# Variants of an antibody Fv against a peptidase S26 domain-containing protein

The target was a peptidase S26 domain-containing protein from Saprolegniaceae.

Target sequence: MSQLQRLAWNGLRIGTGAYCLKTYVGDIILGLGPSMTPTIPDGTILLVDRLSLRWRPVAAGDVVLAYSPVKPEASMCKRVIAMEGQVVKRRPVGDATEPDTITIPPGHVWVEGDNSGMSVDSRHFGPIPLALVFGRVAFTLWPSCARVR

Starting Fv, numbered sequentially along each chain: VH: EVQLVESGGGLVQPGGSLRLSCAASGFTFLLYNMNWVRQAPGKGLEWVGEIDYVANGYTTHYAESVKGRFTISRDDSKNSLYLQMNSLKTEDTAVYYCARNLRIDGYYLEGDLLENPWGQGTTVTVSS VL: DIVMTQTPLSLSVTPGQPASISCKSSQSVVDSYGYNDLNWVLQKPGQSPQRLIYEASNRYSGVPDRFSGSGSGTDFTLKISRVEAEDVGVYYCMQVLSPPTFGQGTKLEIK

Computed backbone of the complex, before any changes:
């Protein structure tokens, strides 16, 4: 094996390893949009944990990344508020006389942005399938390093 | 079972300081606004202040009678609510309760309607 | 601050008879969503307060059907259709619009 072939092989092994870590373990992403302010300011760099989704169920309080149920190919960052089997009673608005009642279906979660005035979330489109969740936000990395809770 | 347990009450002289704690369990504490309410001996209930949950940046609000002297804080990692009381007056003598608010922002969780107790209270006595 | 005024401040009722407590606020307690942010709380003798009614008219789970709340804006009423011995205590209305305030309390006694 030539020295050039060895360098090429090692480069492939390093590249494959980096891809697997990014895909299955964790990722660094740019958080855009105001919906999680002040918890996650617009333009914050986030550390995303993908690995724990495989063996630790999403729980109330978690901050997650999910694909949007209403905008194809868009993603969103929201907080899990309620889990399957919980009952959400919407407050009546306008001329309504009775609250709407929603039982969260199996395999679904109720999510909301921490900035309620600037968030389109389950309050608008209802519970989302867990299949849309692809990561759990663990830390902010920039402009400051902090645990996300 | 939702539980709120107040502690840290006692006897203190006017001008003194005291820190109350409220240990919460049985619910996801970080998702709820929390309040302090007090009751002077033989008197009615008086709201002391509130602290918003993580989403609203932990904003605090206080009754005018305690503003500038009392500070509410929380530690979501310990499921704990705190009331720091400074420059205590004899008028601050009361039983202090912590209480969880229902989620107001567009909905309620039905489980909160089944079980949303006040704590048992902790007694603060301010006298010389 | 929104002042909450309860009437009567004391009420003596024969068992099985109805009771009615009025709560008036100095200004509207309707929030930006259109809800009446008015609660009712009962404190039985020697006990911590317990919740009865939220949003003026909705009973908490486990609260007997004989309790009903009504009203809107500034005028609210708590009714007990048939008073029982266990209903003895002090009833408070509480507005939670901002900043929260309590009425003076209404002491309910059995004749």
């Amino acid at each position: 094996m030539s020295q050039l072939q060895r360098l090429a092989w090692n480069g492939l092994r390093i590249g494959t390893g980096a891809y697997c870590l990014k895909t299955y373990v964790g990722d660094i992403i740019l958080g855009l949009g105001p919906s999680m302010t002040p918890t996650i300011p617009d333009g914050t760099i986030l550390l995303v944990d993908r690995l724990s989704l495989r063996w630790r169920p999403v729980a109330a309080g978690d901050v997650v990344l999910a694909y949007s149920p209403v905008k194809p190919e868009a993603s969103m960052c929201k907080r899990v508020i309620a889990m399957e089997g919980q009952v959400v009673k919407r407050r009546p608005v306008g001329d309504a006389t009775e609250p709407d009642t929603i039982t969260i279906p199996p395999g679904h979660v109720w999510v909301e942005g921490d900035n309620s005035g600037m968030s389109v979330d389950s309050r608008h489109f209802g519970p989302i399938p867990l299949a849309l969740v692809f990561g759990r936000v663990a830390f902010t990395l920039w402009p400051s390093c902090a645990r996300v809770r | 079972e939702v539980q709120l347990v107040e502690s840290g009450g006692g006897l203190v002289q006017p001008g003194g300081s005291l820190r109350l704690s409220c240990a919460a369990s049985g619910f996801t504490f970080l998702l709820y606004n929390m309040n302090w309410v007090r009751q002077a001996p033989g008197k009615g209930l008086e709201w002391v202040g509130e602290i918003d949950y993580v989403a609203n940046g932990y904003t605090t609000h206080y009754a005018e009678s305690v503003k500038g002297r009392f500070t509410i804080s929380r530690d979501d990692s310990k499921n704990s609510l705190y009331l720091q009381m400074n420059s205590l007056k004899t008028e601050d003598t009361a039983v202090y309760y912590c209480a969880r608010n229902l989620r107001i922002d567009g909905y309620y969780l039905e489980g909160d309607l089944l079980e949303n107790p006040w704590g048992q209270g902790t007694t603060v006595t301010v006298s010389s | 601050d929104i002042v909450m005024t309860q009437t009567p401040l004391s009420l003596s009722v024969t068992p099985g008879q109805p009771a009615s407590i009025s709560c008036k606020s100095s200004q509207s307690v309707v929030d930006s969503y259109g809800y009446n942010d008015l609660n009712w709380v009962l404190q039985k003798p020697g006990q911590s307060p317990q919740r009865l009614i939220y949003e003026a008219s909705n009973r908490y789970s486990g609260v007997p059907d004989r309790f009903s709340g009504s009203g809107s804006g500034t005028d609210f009423t708590l009714k007990i259709s048939r008073v029982e011995a266990e209903d003895v205590g002090v009833y408070y209305c509480m507005q939670v619009l901002s900043p929260p305030t309590f009425g003076q309390g209404t002491k309910l006694e059995i004749k």

Every structure and binding change here came from a computational model assessing predicted interfaces, and none was measured.

Trial 1. The heavy-chain swap L31N, in CDR-H1, was predicted to bind far worse than the starting design, the initial reference. Leucine had rested against target I81, whereas the asparagine variant could not be placed reliably. A polar amide probably made a poor partner for that hydrophobic side chain.

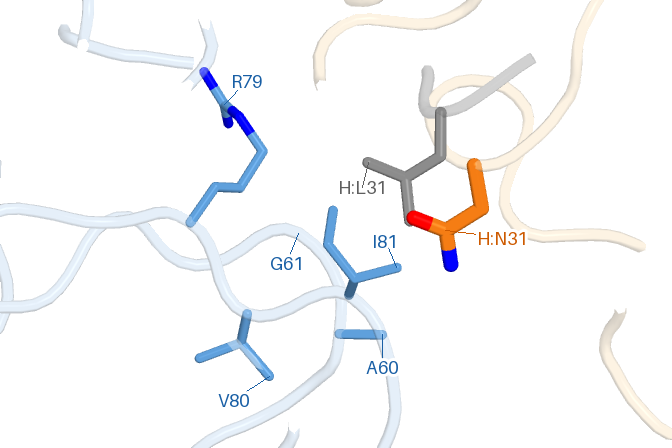
Heavy-chain L31N, with the old side chain in gray, the new one in orange, and target A60, G61, R79, V80 and I81 in blue. Dashes in these pictures mark polar contacts in a single prediction; some don't hold up in repeat predictions, and the text doesn't count them.

Trial 2. Heavy-chain V54W, in CDR-H2, was far inferior by the score. Valine had packed against target R79, and with tryptophan no dependable arrangement of the complex emerged. The large indole may have needed more room than the site offered.

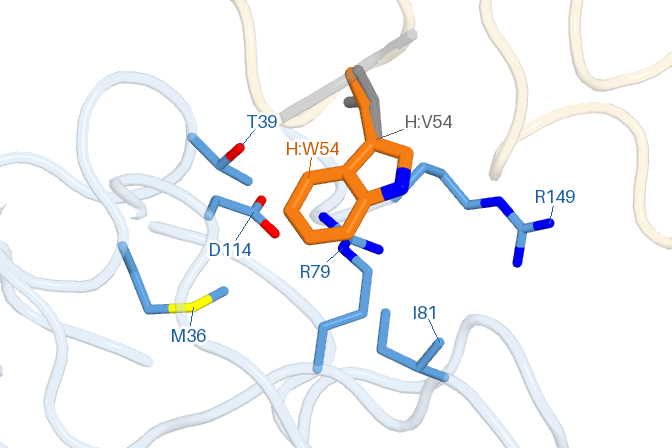
Heavy-chain V54W laid onto the reference pose, with target M36, T39, R79, I81, D114 and R149.

Trial 3. In CDR-H3, heavy-chain Y108W made predicted binding much worse. Tyrosine had lain against target R91 while its backbone hydrogen-bonded to that of target K89. The variant's placement was uncertain, suggesting that aromatic character alone was insufficient and that ring size or shape mattered.

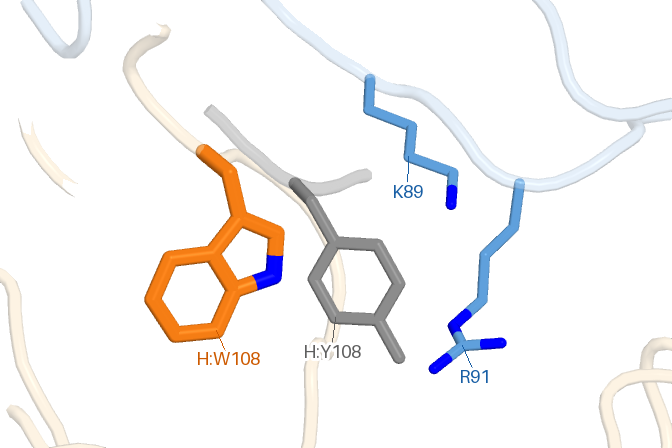
Heavy-chain Y108W beside target K89 and R91.

Trial 4. Heavy-chain Y108D was far inferior to the reference by the score. An acid might seem suited to target K89 and R91, but no trustworthy pose resulted. Together with the tryptophan swap, this implied that the fit of the tyrosine ring against R91 was hard to replace with either bulk or charge.

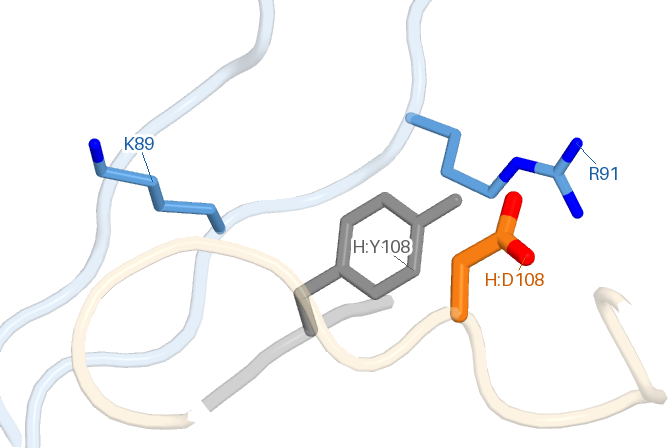
Heavy-chain Y108D laid onto the reference pose, with target K89 and R91.

Trial 5. With light-chain Y35Q, in CDR-L1, the design was predicted to bind far worse. Tyrosine had packed against target R91 and P92, and glutamine left the binding mode unresolved. A flexible amide probably could not supply the flat surface that a ring offers to arginine and proline.

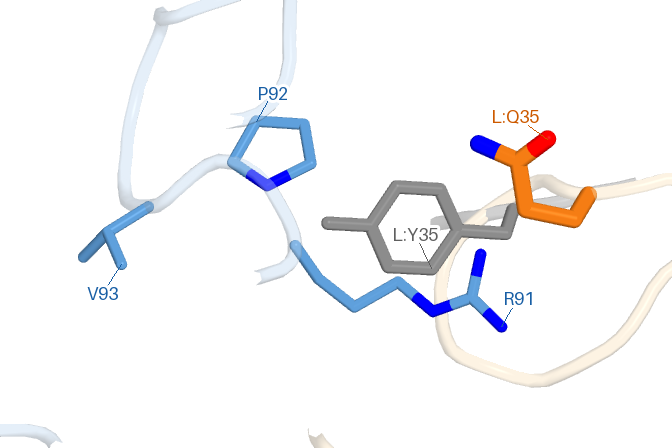
Light-chain Y35Q near target R91, P92 and V93.

Trial 6. Heavy-chain A55V, in CDR-H2, proved greatly inferior by the score. Alanine had sat against target D114, but the valine variant had no reliable placement. Two extra methyl groups may have crowded this target loop.

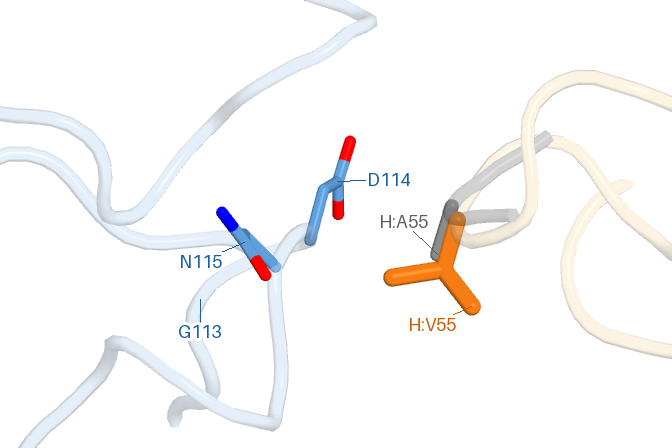
Heavy-chain A55V with target G113, D114 and N115.

Trial 7. Heavy-chain G106E, in CDR-H3, was predicted to bind better and became the reference. Glutamate kept glycine's backbone hydrogen bond with target R91 and added a salt bridge to target R90. Nearby, heavy-chain I104 gained packing against target R91, heavy-chain Y107 a hydrogen bond to target R90, and heavy-chain E110 a salt bridge to target K89. Heavy-chain D105 lost its salt bridge with target R123. Fuller engagement of the target's basic K89–R91 stretch apparently outweighed that loss.

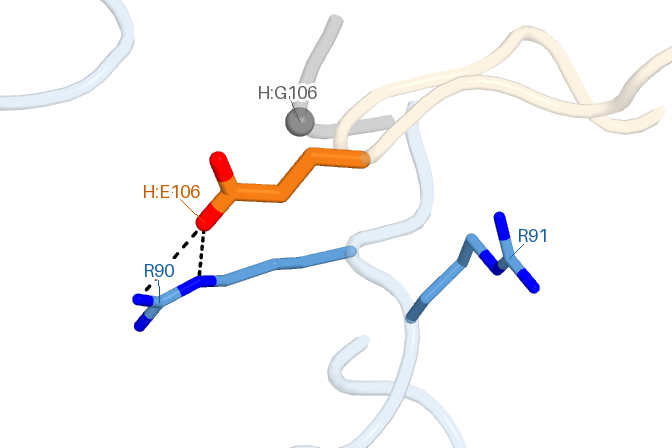
Heavy-chain G106E beside target R90 and R91.

Trial 8. Light-chain D37E, in CDR-L1, was superior by the score and was carried forward. Both acids formed a salt bridge with target R91, while elsewhere heavy-chain L31 lost a contact with target A60. Glutamate's extra methylene may have let the charges meet at a more comfortable distance, although no new contact accounted for the gain.

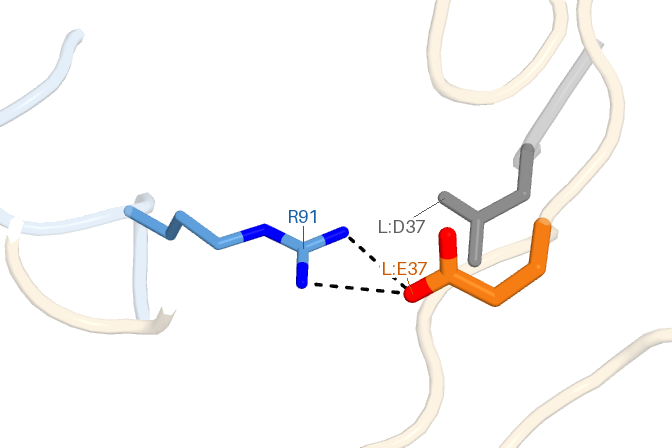
Light-chain D37E with target R91.

Trial 9. Predicted binding was far worse after heavy-chain T28W, in CDR-H1. Tryptophan touched target A60, as threonine had, but the Fv shifted on the target. Heavy-chain L30 lost its packing with target R79, and heavy-chain L109 with target V88. Accommodating the larger side chain seemed to cost contacts in two binder loops.

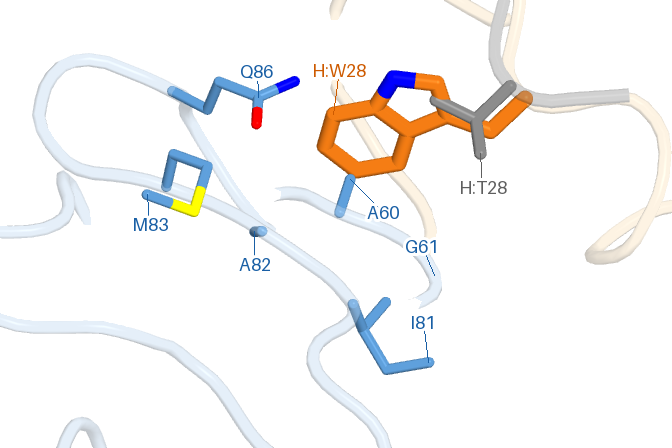
Heavy-chain T28W among target A60, G61, I81, A82, M83 and Q86.

Trial 10. Heavy-chain V54I was predicted to bind about as well as the reference, which stayed unchanged. In that reference, valine only grazed target P38, T39, R79, D114 and R149, whereas isoleucine packed against T39. The site appeared to have room for one more carbon, though not for tryptophan, without rewarding the added contact.

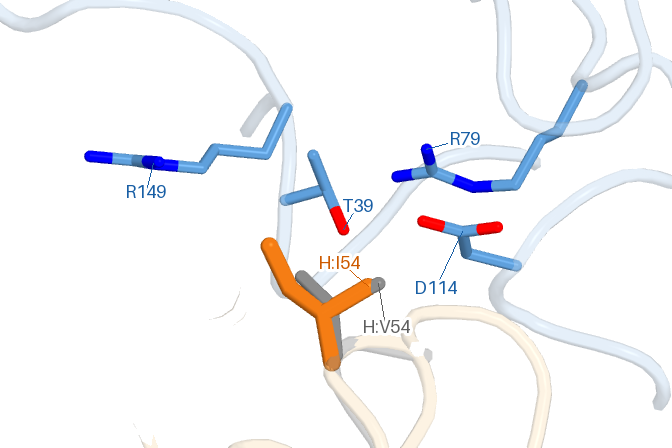
Heavy-chain V54I near target T39, R79, D114 and R149.

Trial 11. Heavy-chain E110L, in CDR-H3, came out far inferior by the score. Glutamate had lain against target V87 and K89, with a main-chain hydrogen bond to V87. The leucine variant could not be positioned with confidence. Removing a negative charge beside the target lysine was a plausible cause.

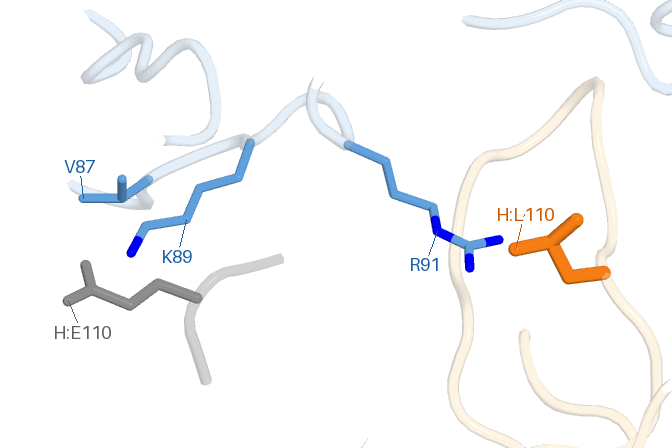
Heavy-chain E110L laid onto the reference pose, with target V87, K89 and R91.

Trial 12. The design carrying heavy-chain L31E was predicted to bind much worse. Leucine had contacted target G61, R79 and I81, and glutamate yielded no credible complex despite the nearby arginine. As with asparagine, the likely problem was a polar group in a spot suited to hydrophobic packing.

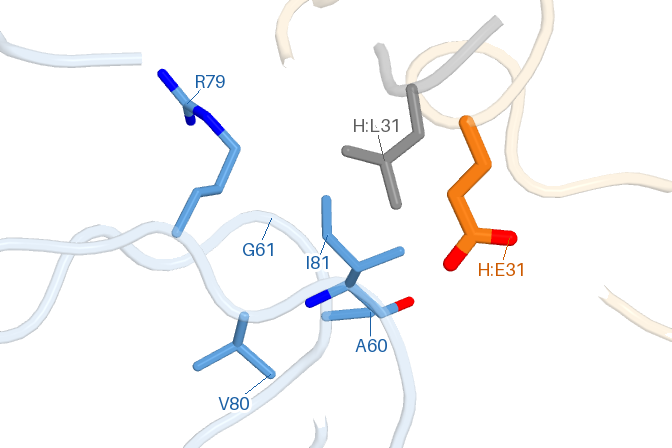
Heavy-chain L31E with target A60, G61, R79, V80 and I81.

Trial 13. Heavy-chain Y53K, in CDR-H2, was superior by the score and joined the reference. Neither tyrosine nor lysine made a consistent contact with the target, so the contacts did not explain the improvement.

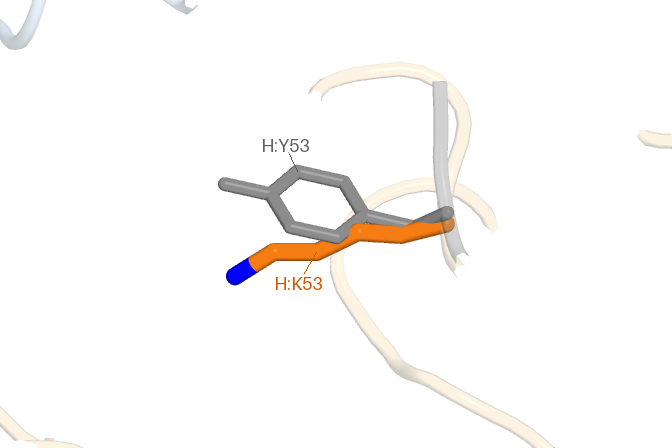
Heavy-chain Y53K, with no target residue close enough to draw.

Trial 14. Heavy-chain E110I was predicted to bind far worse. Isoleucine preserved the backbone hydrogen bond to target V87 and the packing against target V87 and K89, and heavy-chain Y107 gained a contact with target V88. The salt bridge to K89, however, was gone. With the other contacts at this position intact, the result pointed to the charge as glutamate's key contribution.

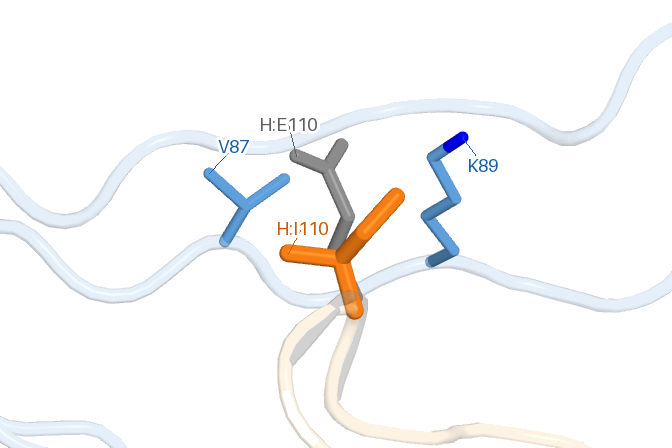
Heavy-chain E110I beside target V87 and K89.

Trial 15. Heavy-chain D52G, in CDR-H2, was roughly level with the reference by the score and was not kept. Neither residue held a stable contact with the target. Heavy-chain Y107 picked up packing against target V88, with no evident benefit.

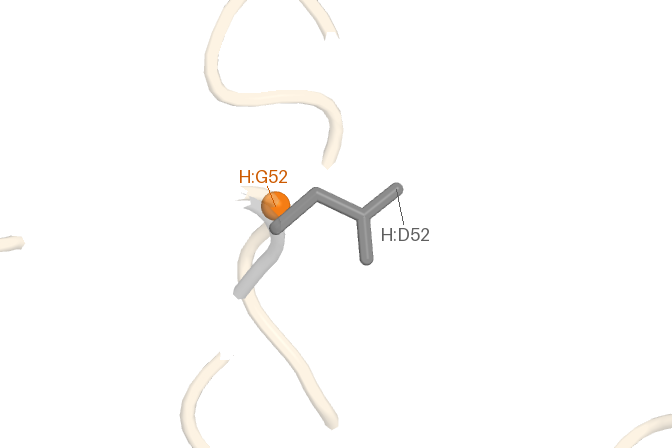
Heavy-chain D52G, with no target residue near enough to show.

Trial 16. Heavy-chain E110L, repeated on the updated reference, was predicted to bind far worse. Glutamate had provided the salt bridge to target K89 alongside its packing and its backbone bond to target V87, and leucine again left the pose in doubt. Both hydrophobic replacements were thus consistent with a need for an acid here.

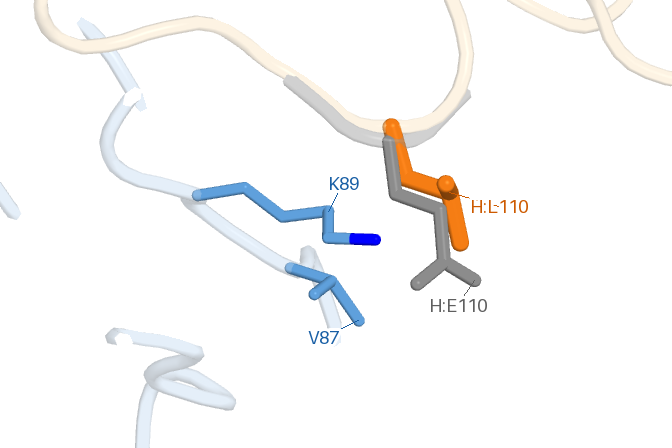
Heavy-chain E110L with target V87 and K89.

The best design in the series came from trial 13 and combined heavy-chain G106E and Y53K with light-chain D37E. It was predicted to bind far better than the start, and its interface was modelled with confidence.

Final sequence: VH: EVQLVESGGGLVQPGGSLRLSCAASGFTFLLYNMNWVRQAPGKGLEWVGEIDKVANGYTTHYAESVKGRFTISRDDSKNSLYLQMNSLKTEDTAVYYCARNLRIDEYYLEGDLLENPWGQGTTVTVSS VL: DIVMTQTPLSLSVTPGQPASISCKSSQSVVDSYGYNELNWVLQKPGQSPQRLIYEASNRYSGVPDRFSGSGSGTDFTLKISRVEAEDVGVYYCMQVLSPPTFGQGTKLEIK

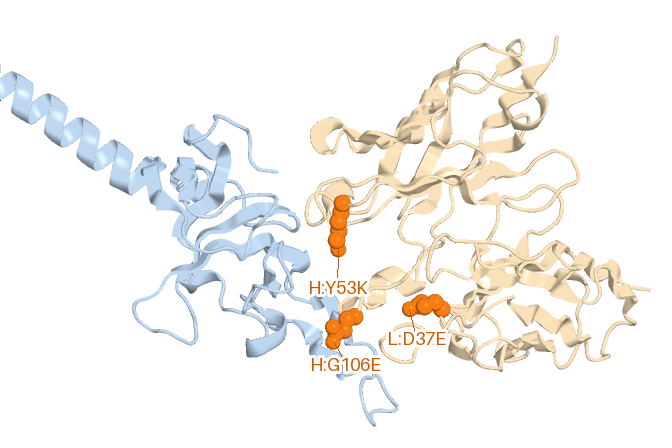
The whole final complex, with the target in pale blue, the binder in pale orange and side chains that differ from the start as orange spheres.

Against this target, the predictions favored acidic side chains facing the basic K89–R91 stretch. Heavy-chain E110 paired with target K89, heavy-chain E106 with target R90, and light-chain D31, E37 and E55 with target R91. Backbone hydrogen bonds from heavy-chain positions 106, 108 and 110 aligned CDR-H3 along target R91, K89 and V87. Tyrosine was preferred at heavy-chain 108 and light-chain 35, both lying against target R91. Elsewhere on the heavy chain, the predictions favored leucine at 31 against target I81, valine or isoleucine at 54, a small alanine at 55 and, for unclear reasons, lysine at 53. They argued against polar residues at heavy-chain 31, hydrophobic replacements at heavy-chain 110, tryptophan at heavy-chain 28, 54 or 108, and trading either of the two tyrosine rings for a smaller polar group.